The target was a response regulator from Nitrososphaerota, possibly a single domain of the full protein. Its binding site was a largely helical surface, with hydrophobic and aromatic side chains bordered by acidic residues and a loop.

Target sequence: MPTVLSWYNLDVVATSKKIVSIVDCEIDITELFHYAISTSIQGVSVITFNDPVIALEHFKDNNKNYALVISDLRMPKLNGLELLKKIKQINPSVRTILISAYEIDDDPLFQNYMKQGIINLFVKKPIGLPELCQEVSNQVQDYQSA

The starting design was a 65-residue minibinder: MSTAEFSEQLLDKLMSAIEASKDPAERDLLESISRILIEYLRSIGMDELAEKLKREFEEVVRRVN

This is the structural model for those sequences.
Amino acid sequence: MPTVLSWYNLDVVATSKKIVSIVDCEIDITELFHYAISTSIQGVSVITFNDPVIALEHFKDNNKNYALVISDLRMPKLNGLELLKKIKQINPSVRTILISAYEIDDDPLFQNYMKQGIINLFVKKPIGLPELCQEVSNQVQDYQSA
Amino acid sequence: MSTAEFSEQLLDKLMSAIEASKDPAERDLLESISRILIEYLRSIGMDELAEKLKREFEEVVRRVN
């Protein structure tokens, strides 16, 4: 039976396309977003992670192949603010989207990360799928133009 | 494109792929994604659309089984 890990390995090995990763502990979300983005956006390899530590390790090993990391905010072990900070420390050119169901507009760390470009876009949940796909396309295009 | 138009097009693609698939594991995955999409539409307040698409989806599943 094909698995999410099977998809990860095949996509990375079989293509020179840039990686868009989705990091969210909710498997239903990563499965849905994977399908929506993969079918709506051409020229990228979509990879999903339900464990942010594994997502970071993959990024460390493959960072030059990445265009975009999409991360949920609240995750065990490594939250989305911490993850995206580490992503940008390793490769400042990679685009970043933070998604959250929670109000964090008043959080000074979040505001600093937005100002510093550590978070390139913040999206509140729930998000419509067409809006998500459009923003992913915009961020991938911004990466390619840089 | 509206959320409704996008969601209908996405489910149409899923349903077509389910009917065309000859791999039971692939079909199971596509059916799972279809159900997740329908529940996602409910979670964003689109209950009428979710119910309409659920009925269309269930008809497709019945046809292929």

All structures and outcomes described here were predicted by computation, and none was measured in an experiment.

In the starting model, two binder helices met the target. On helix 1, Phe6 rested against target Leu129, Pro130 and Cys133, Leu10 against Tyr35 and Ala36, and Leu14 against Tyr35. On helix 2, Ile33 touched target Tyr35, Ile36 lay along Asp28, Glu31 and Leu32, Leu37 met Leu32, and Ile44 met Pro126. Binder Tyr40 sat among target Ile29, Leu32, Phe33 and Leu129 and hydrogen-bonded to the backbone of Ile127. Each trial added one mutation to the reference, meaning the best design up to that point, and was compared with it.

## Trial 1: position 29

The mutation p.Leu29Lys was predicted to boost binding and entered the reference. Neither leucine nor lysine at this helix 2 position held a steady contact with the target, so direct contacts did not explain the gain. One possibility is that a positive charge suited the nearby acidic surface.

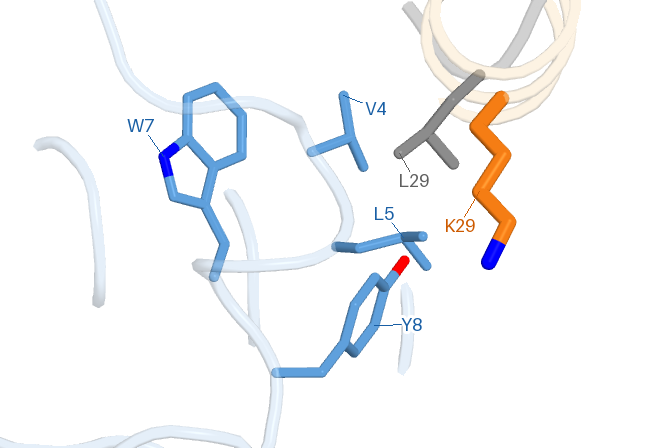
The p.Leu29Lys mutation is shown with the old side chain in gray, the new one in orange, and target Val4, Leu5, Trp7 and Tyr8 in blue. The close-ups each come from a single predicted structure, whose polar contacts are dashed; the discussion ignores those that don't recur across predictions.

## Trial 2: position 30

With p.Leu30Glu, the design ranked about the same, and the reference kept its leucine. That helix 2 residue had only grazed target Tyr35, and glutamate made no lasting contact. Such a marginal interaction apparently contributed little.

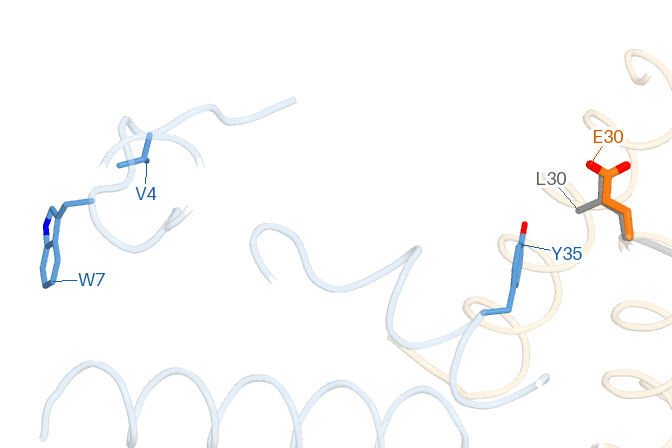
The p.Leu30Glu mutation is shown with target Val4, Trp7 and Tyr35.

## Trial 3: position 37

The p.Leu37Asp variant ranked worse and was set aside. On helix 2, both the old leucine and the new aspartate lay against target Leu32. The contact survived but its chemistry changed: a carboxylate pressed against a hydrocarbon side chain gives up water without gaining a polar partner, which probably accounted for the predicted loss.

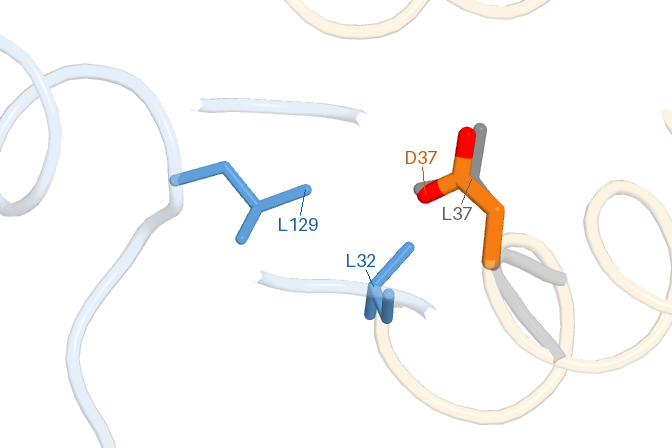
Target Leu32 and Leu129 are drawn alongside p.Leu37Asp.

## Trial 4: position 26

Reversing a charge with p.Glu26Lys was predicted to be neutral, leaving the reference unchanged. Binder position 26, on helix 2, had no stable target contact with either side chain. Making the binder more positive was evidently not enough in itself, even against a site with acidic residues.

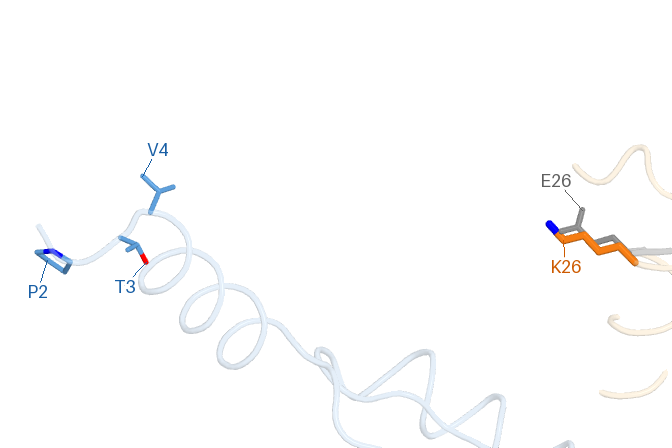
The p.Glu26Lys mutation appears with target Pro2, Thr3 and Val4.

## Trial 5: position 43

A predicted gain came from p.Ser43Arg, which joined Lys29 in the reference. The short serine on helix 2 had made no persistent contact, whereas arginine formed a salt bridge with Glu26 in a loop of the target. Arginine carries its positive charge at the end of a long side chain, and that combination of charge and reach likely explained the benefit.

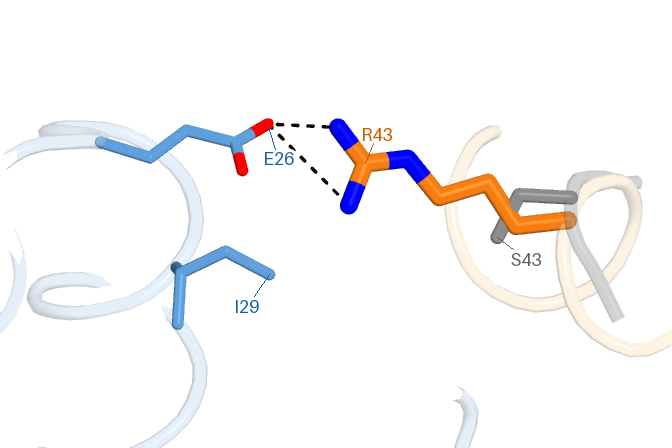
The p.Ser43Arg mutation is shown with target Glu26 and Ile29.

## Trial 6: position 26

The p.Glu26Ile variant ranked about level with the reference and was not kept. Like the binder's glutamate, isoleucine found no steady partner on the target. Elsewhere, binder Leu10 gained a backbone hydrogen bond to target Tyr35, and binder Leu10 and Lys13 both came against target Thr39. Extra contacts in a model therefore did not guarantee a better rank.

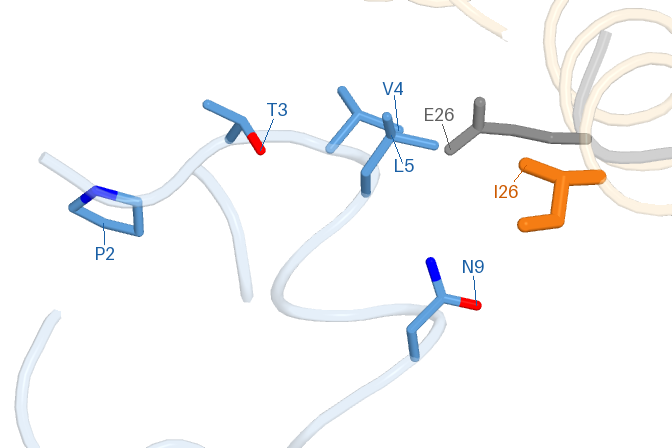
Target Pro2, Thr3, Val4, Leu5 and Asn9 are drawn with p.Glu26Ile.

## Trial 7: position 37

The mutation p.Leu37Arg was computed to be highly unfavorable and was discarded. Leucine had nestled against target Leu32, but the arginine variant could not be placed reliably on the target, so its contacts could not be interpreted. Together with the aspartate result, this suggested that the position needed a nonpolar side chain and tolerated neither sign of charge.

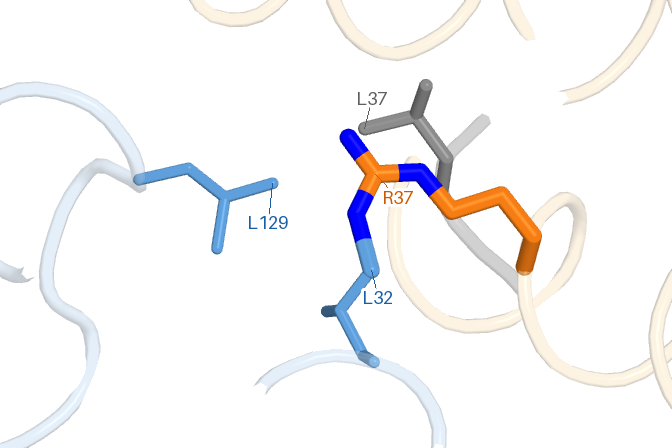
The p.Leu37Arg mutation appears with target Leu32 and Leu129.

## Trial 8: position 40

A large predicted loss followed p.Tyr40Thr, and tyrosine stayed in the reference. From helix 2, its ring had packed among target Ile29, Leu32, Phe33, Ile127 and Leu129, and the residue had hydrogen-bonded to the Ile127 backbone. Threonine merely brushed target Leu32, and a new contact between binder Leu30 and target Tyr35 did not compensate. Although threonine also has a hydroxyl, it was presumably too short either to fill this hydrophobic pocket or to reach the loop backbone.

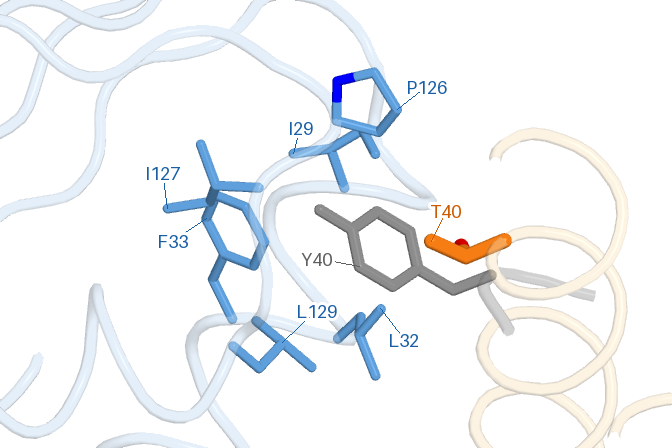
The p.Tyr40Thr mutation is shown with target Ile29, Leu32, Phe33, Pro126, Ile127 and Leu129.

## Trial 9: position 14

The p.Leu14Val variant ranked far worse and was dropped. Both side chains touched target Tyr35 from helix 1, so the contacts alone did not explain the size of the loss. Valine is shorter than leucine and branches next to the backbone, which may have loosened the fit or made the helix less stable.

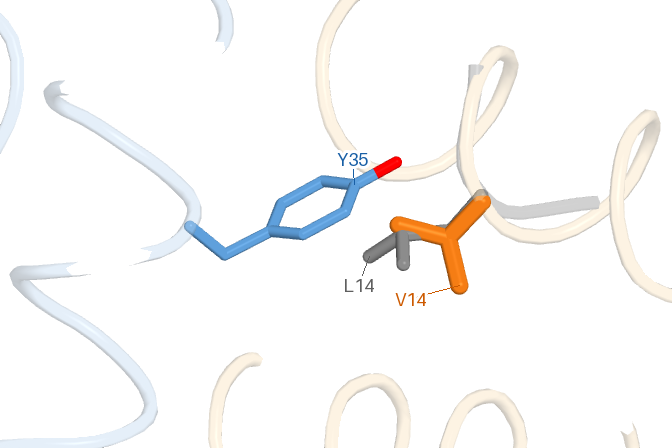
Target Tyr35 is drawn beside p.Leu14Val.

## Trial 10: position 44

The mutation p.Ile44Leu was predicted to be beneficial and was carried forward with Lys29 and Arg43. Isoleucine on helix 2 had touched Pro126 in the target loop; leucine kept that contact and also reached Gly128. The two side chains are isomers, so a different shape may have allowed a closer fit to the loop, where glycine leaves the backbone accessible. Binder Lys29 also formed a salt bridge with target Glu31 in this model, which may have contributed.

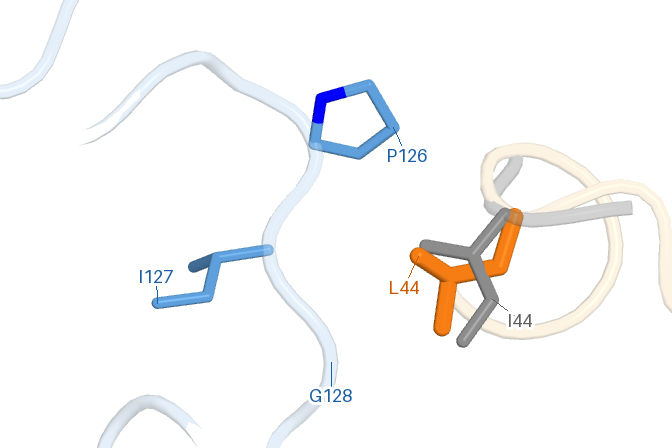
The p.Ile44Leu mutation appears with target Pro126, Ile127 and Gly128.

## Trial 11: position 10

Introducing p.Leu10Trp was predicted to diminish binding sharply, so the reference stood. Leucine on helix 1 had rested on target Tyr35 and Ala36. Tryptophan retained both and added target Leu129, while binder Ile33 picked up target Glu31. These additions gave no clear reason for the loss, though the bulky indole may have fitted poorly in a space suited to leucine.

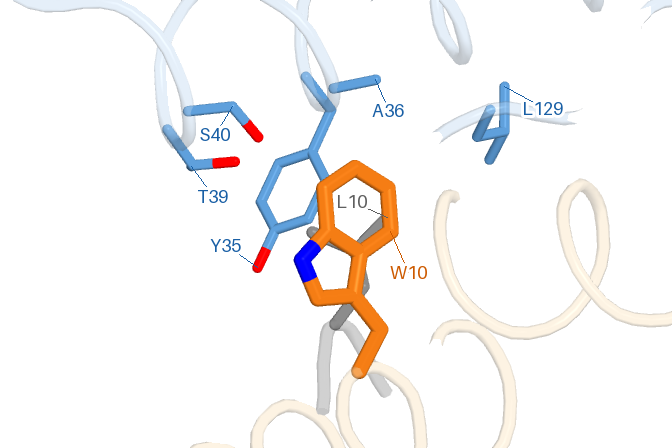
The p.Leu10Trp mutation is shown with target Tyr35, Ala36, Thr39, Ser40 and Leu129.

## Trial 12: position 6

With p.Phe6Glu, the design ranked far worse and was rejected. In the reference, this helix 1 phenylalanine covered target Leu129 and Pro130. Glutamate kept only Pro130, and binder Tyr40 also lost its contact with target Phe33. The mutation probably both removed hydrophobic packing and placed a charge against a nonpolar patch.

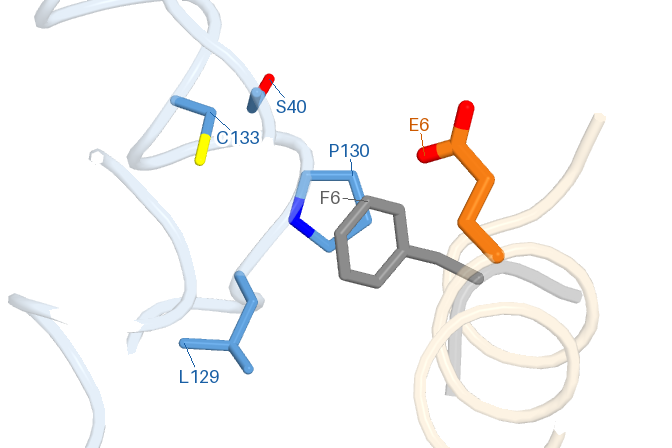
Target Ser40, Leu129, Pro130 and Cys133 are drawn with p.Phe6Glu.

## Trial 13: position 33

The mutation p.Ile33Phe was predicted to be strongly deleterious and was not adopted. Isoleucine on helix 2 had met target Tyr35; phenylalanine touched target Glu31 and Leu32 as well, but the binder shifted position. Binder Leu44 gained target Ile127, while binder Thr3 parted from target Pro130, binder Leu14 left target Tyr35, and the salt bridge from binder Lys29 to target Glu31 broke. The larger ring seemed to win local contacts at the expense of the wider interface.

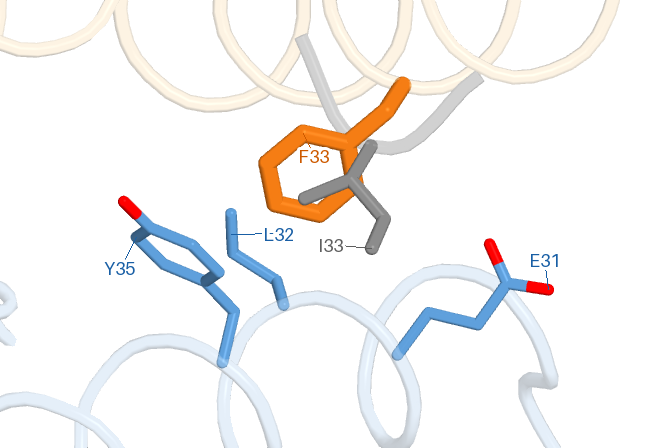
The p.Ile33Phe mutation appears with target Glu31, Leu32 and Tyr35.

## Trial 14: position 14

For p.Leu14Tyr, the result was a predicted loss, and leucine was retained. Tyrosine preserved the contact with target Tyr35 and extended to target Trp7. Around it, binder Leu10 traded target Tyr35 for Thr39, while binder Lys29 and Ile33 gained contacts with target Tyr35 and Glu31, respectively. This rearranged packing may have been a poorer fit. With both valine and tyrosine ranking below it, leucine appeared well matched in size and shape.

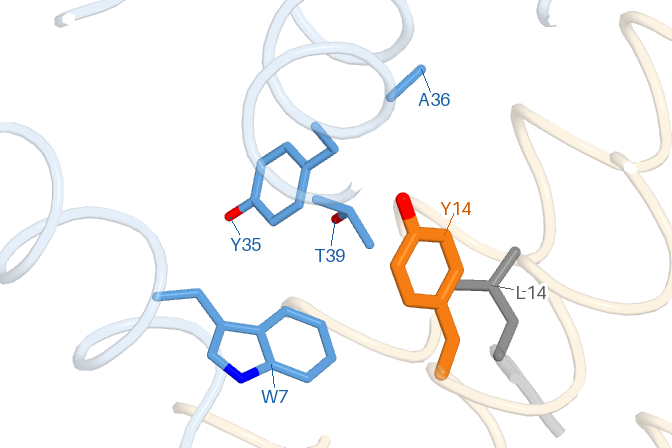
The p.Leu14Tyr mutation is shown with target Trp7, Tyr35, Ala36 and Thr39.

## Trial 15: position 6

The p.Phe6Val variant ranked worse and did not replace the reference. Valine touched target Pro130 but no longer reached Leu129, and an added contact between binder Ile36 and target Glu31 did not make up the difference. The loss was milder than with glutamate, suggesting that nonpolar character helped but could not substitute for the ring's reach.

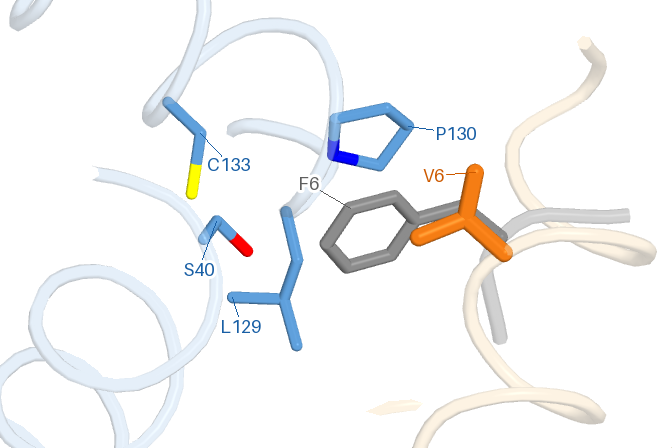
Target Ser40, Leu129, Pro130 and Cys133 are drawn alongside p.Phe6Val.

## Trial 16: position 6

Trimming the side chain with p.Phe6Ala was computed to be unfavorable, so phenylalanine remained. Alanine also kept target Pro130 and lost Leu129. Every replacement tried here gave up that same contact, supporting the inference that the ring's value lay in spanning both target residues.

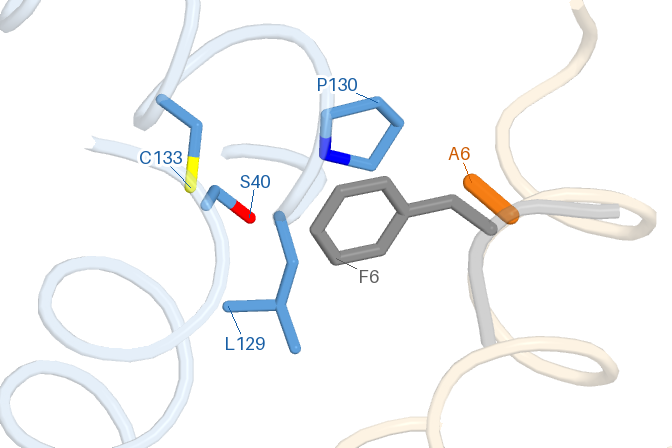
The p.Phe6Ala mutation appears with target Ser40, Leu129, Pro130 and Cys133.

## The resulting design

The best design carried p.Leu29Lys/p.Ser43Arg/p.Ile44Leu, all on helix 2. It ranked far better than the starting design, and its interface was predicted with confidence.

Final sequence: MSTAEFSEQLLDKLMSAIEASKDPAERDKLESISRILIEYLRRLGMDELAEKLKREFEEVVRRVN

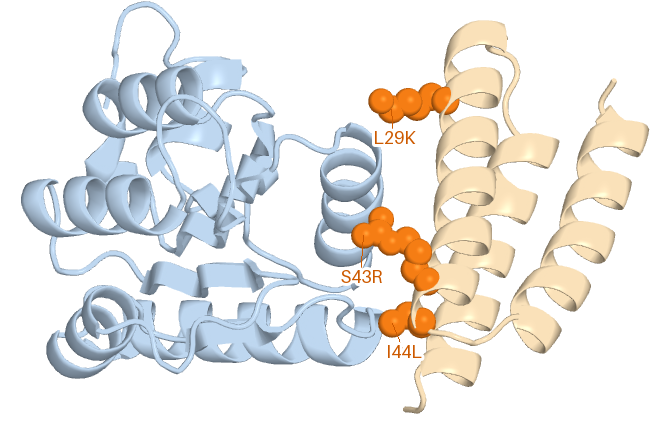
The whole final complex is shown with the target in pale blue, the binder in pale orange, and the side chains that differ from the start as orange spheres.

## What the predictions favored

Against this target, the predictions favored a closely fitted hydrophobic interface with aromatic anchors. Binder Tyr40 filled the pocket around target Leu32 and Phe33 and hydrogen-bonded to the Ile127 backbone, while binder Phe6 spanned target Leu129 and Pro130. Medium-sized aliphatic side chains were preferred for the remaining packing: binder Leu10, Leu14 and Ile33 around target Tyr35, Leu37 against target Leu32, and Leu44 against target Pro126 and Gly128. Binder Thr3 and Ile36 also made contact but were not varied.

At the edge of this patch, the models favored long, positively charged side chains within reach of acidic partners, pairing binder Arg43 with target Glu26 and binder Lys29 with target Glu31. The mutations tried at binder positions 26 and 30 made little difference. The changes to avoid, according to the predictions, were charged residues at binder positions 6 and 37, smaller side chains at 6, 14 and 40, and bulky aromatic rings at 10, 14 and 33, even when those rings added contacts.